# Fitting an antibody to an EthD domain

The target, a bacterial EthD domain-containing protein, poses a problem of mixed chemistry. The site combines a helical stretch bearing charged side chains, a strand rich in aromatic rings, and a loop whose glycines leave the backbone exposed. A binder must cover the greasy patches while offering partners to the polar groups it takes out of water.

Target sequence: MYRLTVLYGHPEDPAAFDEYYAETHIPLARKMKGLTGWTIGHCEAAEDGGKPPYYMIVGLYAESREALEAILASPEGRATVDDVPNFATGGAWFFFDDEQPIIPVSLS

Starting antibody Fv: VH: QITLKESGPTLVKPTQTLTLTCTVSGFSLEEEWVHWIRQPPGKALEWLGVIGSSGGTKYNAAFMSRLTITKDNSKNQVVLTMNNMDPVDTATYYCARMGILRSEDVYWGQGTLVTVSS VL: DIQMTQSPSSLSASVGDRVTITCKASQDIRNRLAWYQQKPGKAPKLLIYDASSRHTGVPDRFSGSGYGTDFTFTISSLQPEDIATYFCQQLLVFPYTFGQGTKLEIK

Backbone model:
């Protein structure tokens, strides 16, 4: 299974980030077809209460590299990537890998 | 082979509008972002703006009142329009591809010198 | 906007010398820093991306380091063909911004 991981840096205004992401970015990204998984999670504070290195982690999954590349090259994929500078005031990092499950993810 | 090439006038009079065309090859403008960047003689590079795959634009606030970036995907052309040119706008103008998803994905045009004088 | 302050503005060194150029960002840009070489009349050439990764085909004598606000570019053993202006660029957020450059000359 092929994965794109996105790390978002701490935005200037976290509330504005969250609102835009939920109300504008997610609806835009939902138009992409062919994803086998899509997850988001806000990074939690360190045990000492300190700020974590990143604000939010996103996982996007497809059956293969070719499938994910095709999704990102679609009009819907391009629109999604083009939207990132509109909210990612702390920057964004993109990592591609071929994920090997050791214990498969199971959600109930 | 990925290439970008700037073309347009090399001499512009003060107050006139500059129009530069970036012609791209080896990739689709529907897939990649194209930036405009200039370099005044002997000075630092200045980012002017960008047009994205979907046609959305972002401009440097210092120039946004007189700057427009457009494109024609079928012609593989990105067009910079800059109104009310002044001698301080004399610079070499570049178009460039700088990948959002992959940081090593960087390509520059050869640049074109635009001189603004009476 | 994120300001990039580069030093020194010019540098003169001998073949074989170790050359160090620094770049300071006005705010934390993590590793979103590129180093370029620009020869007269030419477009910038990417040497280093993400602060420390060498671009394809770039000789081993070129390296970068740093994270956050303070960045260093190093030429381990200067060669005659390295005469150029070198500059940094932040790529964290728009507007992308550039250092003023360091003109490197050979003694």
């Amino acid at each position: 299974m092929y994965r794109l991981t996105v790390l978002y840096g701490h935005p200037e205004d976290p509330a504005a980030f969250d609102e835009y992401y939920a109300e504008t970015h997610i609806p835009l990204a939902r138009k992409m077809k062919g994803l086998t998984g899509w997850t988001i999670g806000h990074c939690e504070a360190a045990e000492d209460g300190g700020k974590p290195p990143y604000y939010m982690i996103v996982g996007l999954y497809a059956e293969s590299r070719e499938a994910l590349e095709a999704i990102l090259a679609s009009p819907e994929g391009r629109a999604t990537v083009d939207d990132v500078p509109n909210f990612a005031t702390g920057g964004a990092w993109f990592f591609f890998d071929d994920e090997q499950p050791i214990i498969p993810v199971s959600l109930s | 082979q990925i290439t970008l090439k700037e073309s347009g006038p090399t001499l512009v009079k003060p107050t006139q509008t500059l129009t530069l065309t970036c012609t791209v090859s080896g990739f689709s403008l529907e897939e990649e972002w194209v930036h405009w960047i200039r370099q005044p003689p002997g000075k630092a590079l200045e980012w002017l703006g960008v047009i994205g795959s979907s046609g959305g634009t972002k401009y440097n606030a210092a120039f946004m009142s007189r700057l427009t970036i457009t494109k024609d995907n079928s012609k593989n052309q990105v067009v910079l329009t800059m109104n009310n040119m002044d001698p301080v706008d004399t610079a070499t103008y570049y178009c460039a591809r700088m990948g959002i998803l992959r940081s090593e994905d960087v390509y520059w045009g050869q640049g074109t010198l635009v001189t603004v004088s009476s | 906007d994120i300001q990039m302050t580069q030093s020194p503005s010019s540098l003169s060194a001998s073949v074989g010398d170790r050359v160090t150029i620094t770049c300071k960002a006005s705010q934390d840009i993590r590793n979103r820093l590129a180093w370029y070489q620009q020869k007269p009349g030419k477009a910038p050439k990417l040497l280093i991306y993400d602060a420390s990764s060498r671009h394809t085909g770039v000789p081993d004598r070129f390296s970068g380091s740093g994270y956050g606000t303070d960045f260093t570019f190093t030429i381990s053993s200067l060669q005659p063909e390295d005469i150029a202006t070198y500059f940094c660029q932040q790529l964290l957020v728009f507007p992308y911004t550039f250092g003023q450059g360091t003109k490197l000359e050979i003694k």

HC and LC mark the binder's heavy and light chains, and residues without either prefix belong to the target. Numbering runs sequentially along each chain and follows no antibody scheme. All structures and outcomes here are computed, and none has been measured. Each candidate is made from, and compared with, the best design so far, called the template.

## The helix and HC CDR2

What does HC S53->N do to the starting design?

Prediction: The candidate underperforms badly in silico. HC S53 rests against R78 and hydrogen-bonds through its backbone to D82. With asparagine, the antibody cannot be placed reliably on the target, so there are no new contacts to compare. The larger side chain may be hard to fit so near the helix.

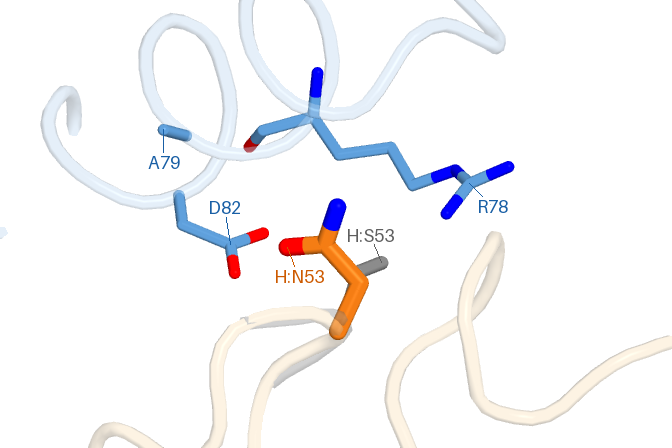
HC S53->N is laid onto the earlier design's pose, with the old side chain gray, the new one orange, and target R78, A79 and D82 blue. In every panel, a dashed line is a polar contact in that particular model; the text goes by what most predictions agree on, which may be fewer bonds.

## The strand and the light chain

How does the design respond to LC R32->L?

Prediction: This change is predicted to diminish binding sharply. LC R32, in CDR1, hydrogen-bonds to the backbone of A92 and lies against W93. Leucine could in principle cover a ring, but its side chain donates no hydrogen bond, which may be why no dependable binding mode emerges.

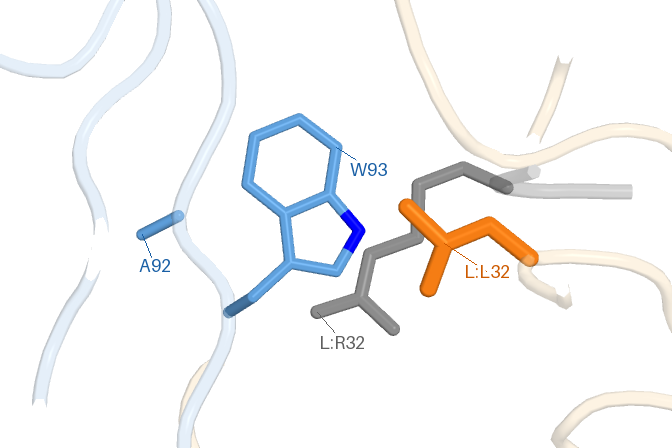
LC R32->L is shown beside target A92 and W93.

What about a neutral, polar side chain there, LC R32->Q?

Prediction: The candidate is expected to be a weaker binder. Glutamine keeps the contact with W93 but loses the bond to A92, plausibly because it is shorter than arginine. Across the interface, HC S54 gives up a hydrogen bond to D82, and HC I100 shifts from V81 to P85.

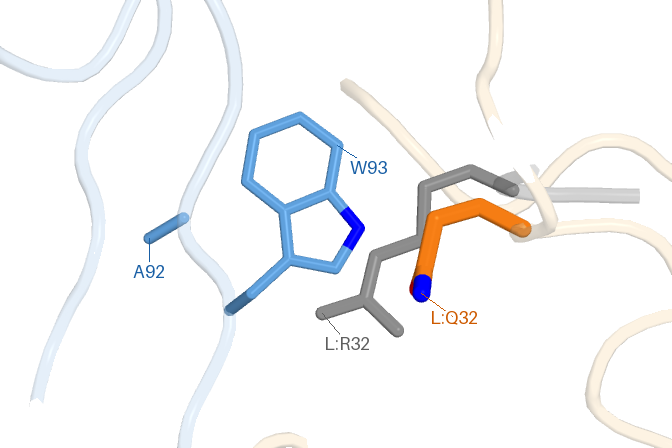
LC R32->Q appears with target A92 and W93.

In LC CDR3, what follows from LC L92->N?

Prediction: Modelled binding is greatly diminished. LC L92 lies across G90, G91 and W93, whereas the asparagine candidate yields no trustworthy arrangement of the complex. Flat glycine backbone and an aromatic ring probably suit a nonpolar partner better than an amide that is costly to pull out of water.

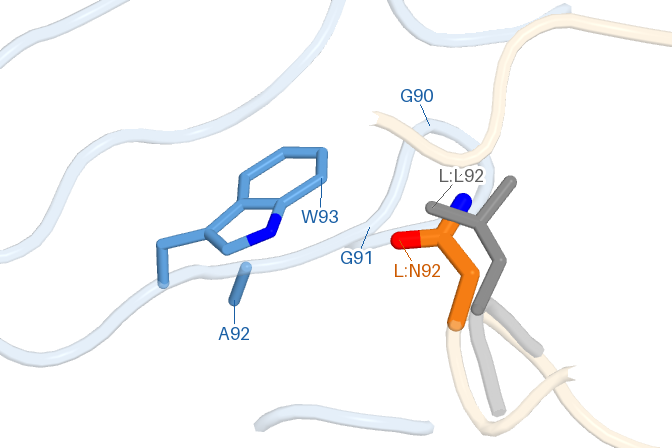
LC L92->N is shown against target G90, G91, A92 and W93.

## The margins of the interface

How does HC E31->Q, in CDR1, compare with the template?

Prediction: It outperforms the template in silico and is carried forward. HC E31 only grazes R78, while the glutamine settles against A73 and hydrogen-bonds to its backbone. HC I100 also picks up P85. An amide can donate a hydrogen bond to a backbone carbonyl and a carboxylate cannot, which likely accounts for the gain.

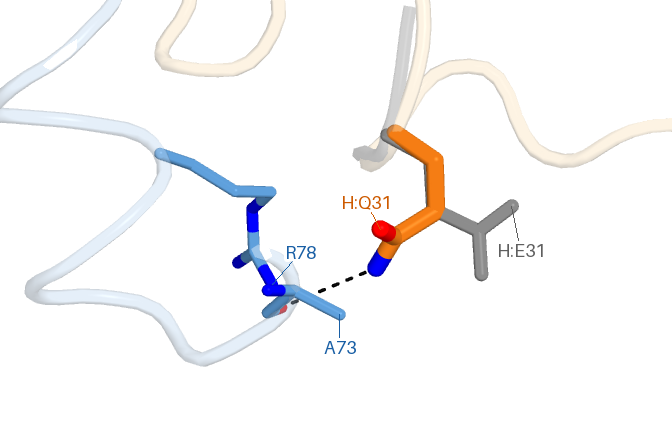
HC E31->Q is drawn with target A73 and R78.

With HC Q31 in place, what is the effect of LC L91->S?

Prediction: The change is predicted to boost binding, and it joins the template. Neither leucine nor serine keeps a lasting contact with the target from this CDR3 position. Elsewhere, HC I100 gains V84 and HC L101 lets go of F96. The effect may be indirect, since the contacts do not explain it.

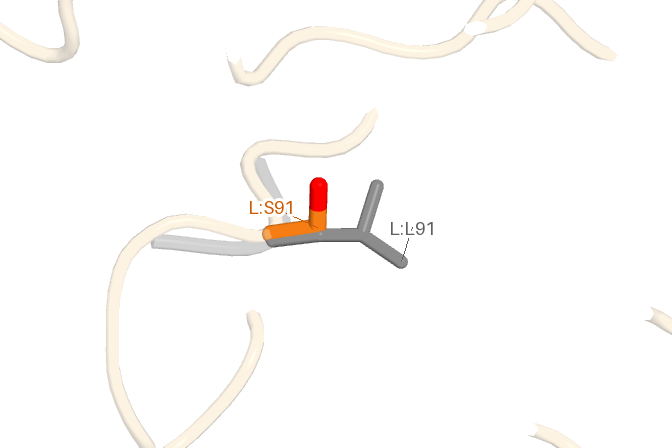
LC L91->S is shown with no target residue near enough to draw.

## Around target W93

How does LC R32->Q fare on the template carrying HC Q31 and LC S91?

Prediction: Here it is expected to give a much weaker binder. Glutamine again stays on W93 and loses the bond to the A92 backbone. HC S54 also loses a hydrogen bond that it makes to the A79 backbone in this template, and comes against R78. The repeated loss suggests that the A92 bond matters, though why the penalty is larger here is unclear.

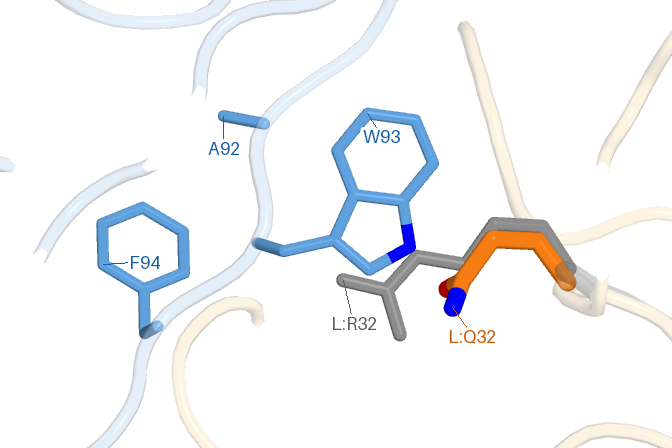
LC R32->Q is seen next to target A92, W93 and F94.

What happens when LC L92->F brings in an aromatic ring?

Prediction: The candidate underperforms in silico. Phenylalanine covers G90, G91 and W93 as leucine does, but neighbouring LC V93 comes off T89, while HC L101 regains F96. Taken with the asparagine result, this suggests that the position needs both nonpolar character and a shape like leucine's.

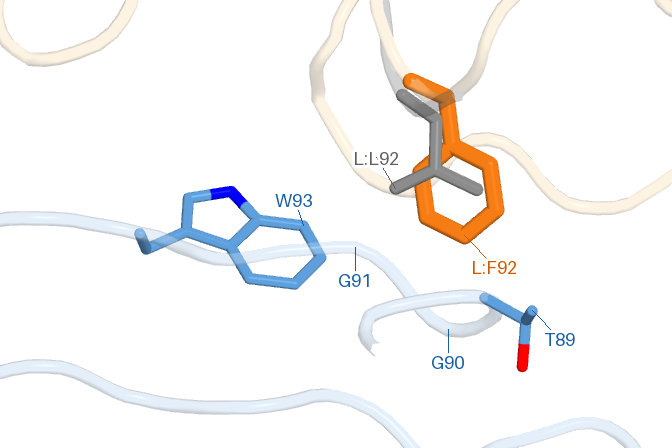
LC L92->F is pictured with target T89, G90, G91 and W93.

## Around target D82

Does the extra methyl group of HC S54->T matter?

Prediction: Expected binding is about unchanged, and the template keeps serine. Both residues bond to D82 through their backbone. Threonine trades the hydrogen bond to the A79 backbone for packing against A79 and a further bond to D82, while HC W33 loses touch with V81. The gains and losses appear to cancel.

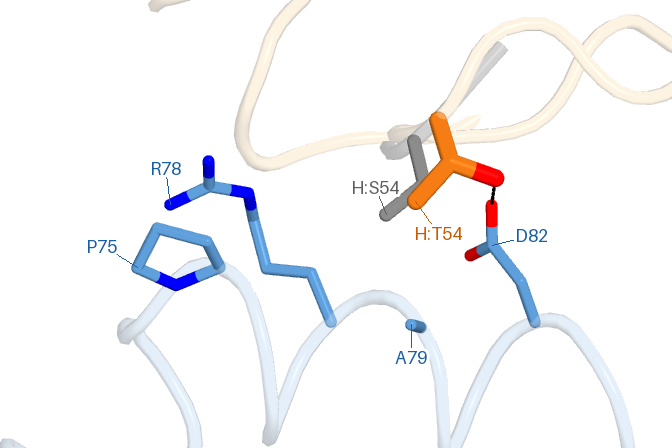
HC S54->T is shown among target P75, R78, A79 and D82.

Next door, what comes of HC S53->H?

Prediction: The change is predicted to diminish binding. Histidine retains serine's contacts, adds hydrogen bonds to D82 and the R78 backbone, and presses against V81 and D82. However, HC S54 loses its bond to A79 and HC I100 leaves V84. As with asparagine, extra bulk may fit poorly here, so richer local contacts need not improve the whole interface.

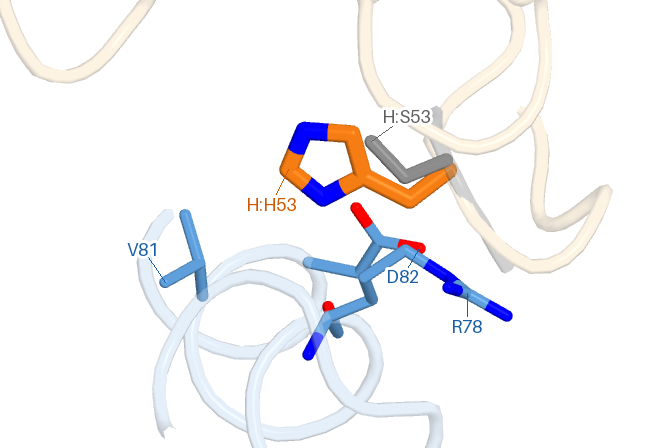
HC S53->H appears beside target R78, V81 and D82.

What does HC G52->L do in the same loop?

Prediction: The candidate is expected to be a stronger binder and becomes the template. Glycine hardly reaches D82, whereas leucine rests against it. HC S54 exchanges its bond to the A79 backbone for another to D82. Leucine may fill a gap and shelter the hydrogen bonds around the aspartate from water, which would explain how a nonpolar group helps beside a charge.

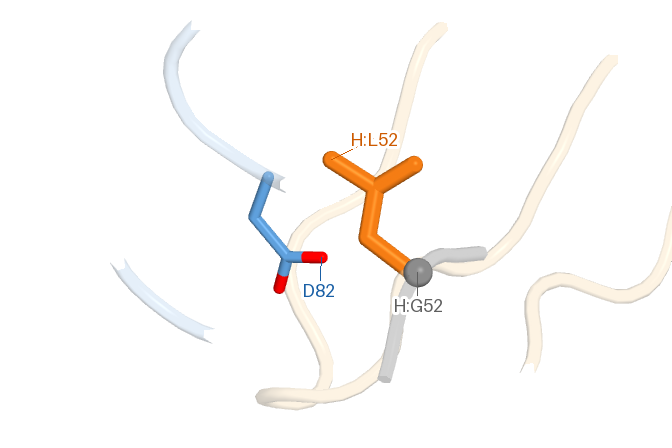
HC G52->L is drawn with target D82.

## The CDR1 loops

On the template that now includes HC L52, how does LC R32->K perform?

Prediction: It performs about equally in silico, and arginine stays. Lysine preserves both the bond to the A92 backbone and the contact with W93. Set beside leucine and glutamine, it suggests that the position calls for a long, positively charged hydrogen-bond donor, with either basic residue able to serve.

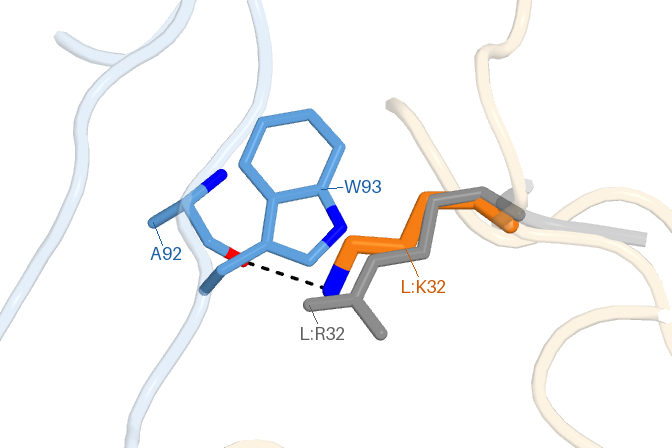
LC R32->K is shown next to target A92 and W93.

What is the consequence of HC W33->E?

Prediction: A much weaker binder is expected. HC W33 spans V81, D82 and P85 and hydrogen-bonds to D82, but glutamate holds no persistent contact with the target. HC S54 moves against D82, and HC I100 shifts from V84 to V81. The likely causes are the loss of a broad ring and its donor, together with a negative charge brought near the aspartate.

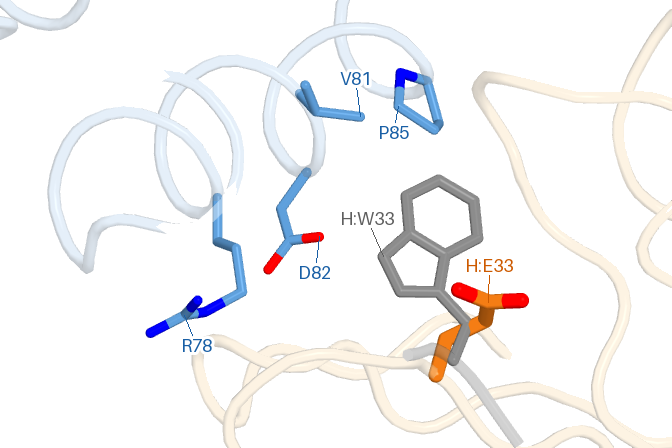
HC W33->E is pictured with target R78, V81, D82 and P85.

How does the charge reversal HC E30->R play out?

Prediction: Modelled binding stays much the same, and the change is not kept. In this template HC E30 only brushes R78, and so does the arginine. HC Q31 loses its bond to the A73 backbone without an evident penalty, a caution against crediting that bond alone for the earlier gain.

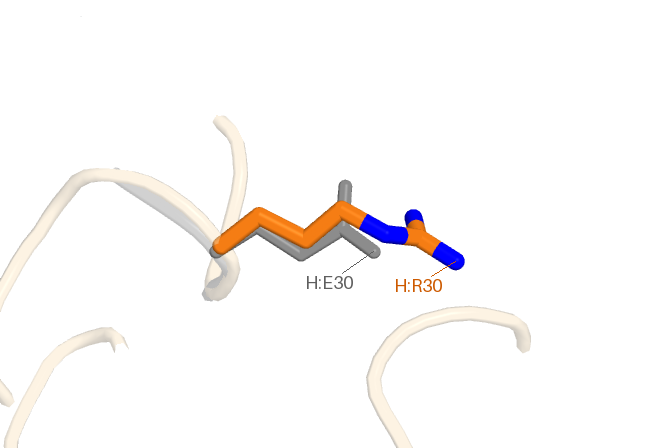
HC E30->R is shown with no target residue close enough to include.

## The CDR3 loops

What does a polar side chain bring in LC V93->N?

Prediction: The candidate is roughly level with the template in silico, so valine remains. Both residues sit against T89, and asparagine adds a hydrogen bond to its backbone. That bond may only repay the cost of taking the amide out of water.

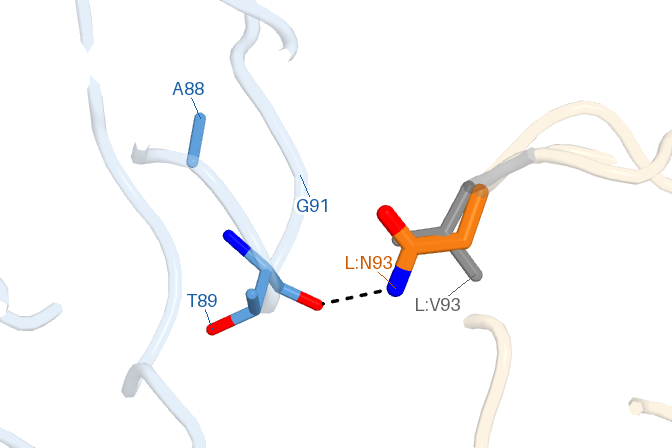
LC V93->N appears with target A88, T89 and G91.

How does shortening a nonpolar side chain, HC L101->V, affect the design?

Prediction: Binding is predicted to hold about steady, and the template keeps leucine. Valine reaches the same V81, F94 and F96, and HC I100 gains a contact with V81. This greasy patch seems to accept either branched side chain.

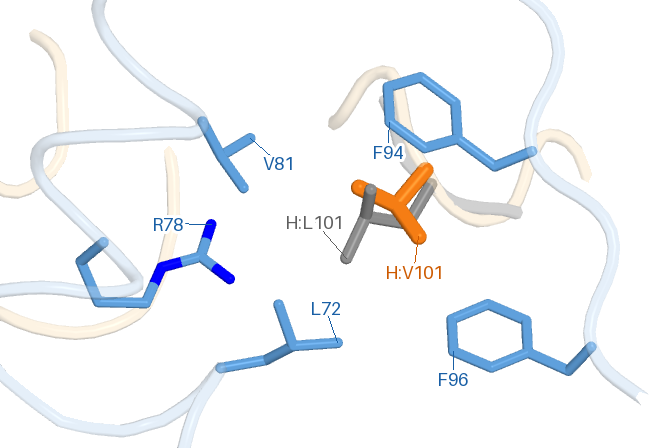
HC L101->V is drawn among target L72, R78, V81, F94 and F96.

## The whole interface

The best design combines HC E31->Q, HC G52->L and LC L91->S, and is expected to be a far stronger binder than the starting antibody. Its interface is modelled with confidence.

Best design: VH: QITLKESGPTLVKPTQTLTLTCTVSGFSLEQEWVHWIRQPPGKALEWLGVILSSGGTKYNAAFMSRLTITKDNSKNQVVLTMNNMDPVDTATYYCARMGILRSEDVYWGQGTLVTVSS VL: DIQMTQSPSSLSASVGDRVTITCKASQDIRNRLAWYQQKPGKAPKLLIYDASSRHTGVPDRFSGSGYGTDFTFTISSLQPEDIATYFCQQSLVFPYTFGQGTKLEIK

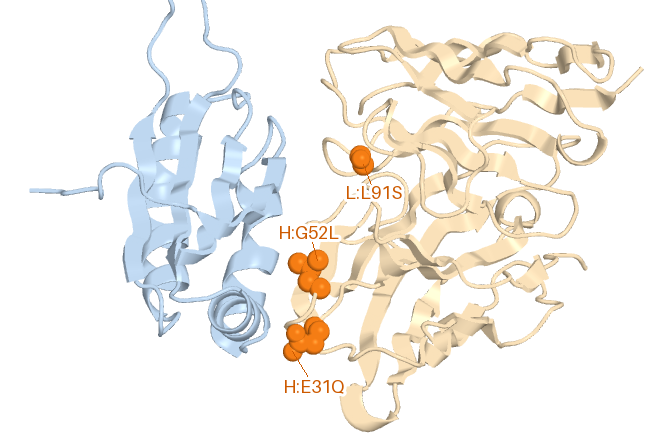
The whole complex is shown with the target pale blue, the binder pale orange, and the side chains that differ from the start as orange spheres.

On the helical side, the predictions favor surrounding D82 with hydrogen-bond donors and nonpolar cover. HC W33 supplies both, HC L52 adds packing, and HC S53 and HC S54 supply bonds from a closely fitting loop. Serine is preferred at HC 53, while HC 54 also accepts threonine. Near A73, a neutral amide at HC 31 is favored over an acid.

Along the strand, they favor arginine or lysine at LC 32, reaching across W93 to the A92 backbone, and leucine at LC 92 over the glycines. Leucine or valine at HC 101 covers V81, F94 and F96. Serine is preferred to leucine at LC 91, for reasons the contacts leave open, and HC 30 and LC 93 tolerate the alternatives tried.

The predictions argue against an acid in place of HC W33, larger side chains at HC 53, shorter uncharged ones at LC 32, and either a small amide or an aromatic ring at LC 92.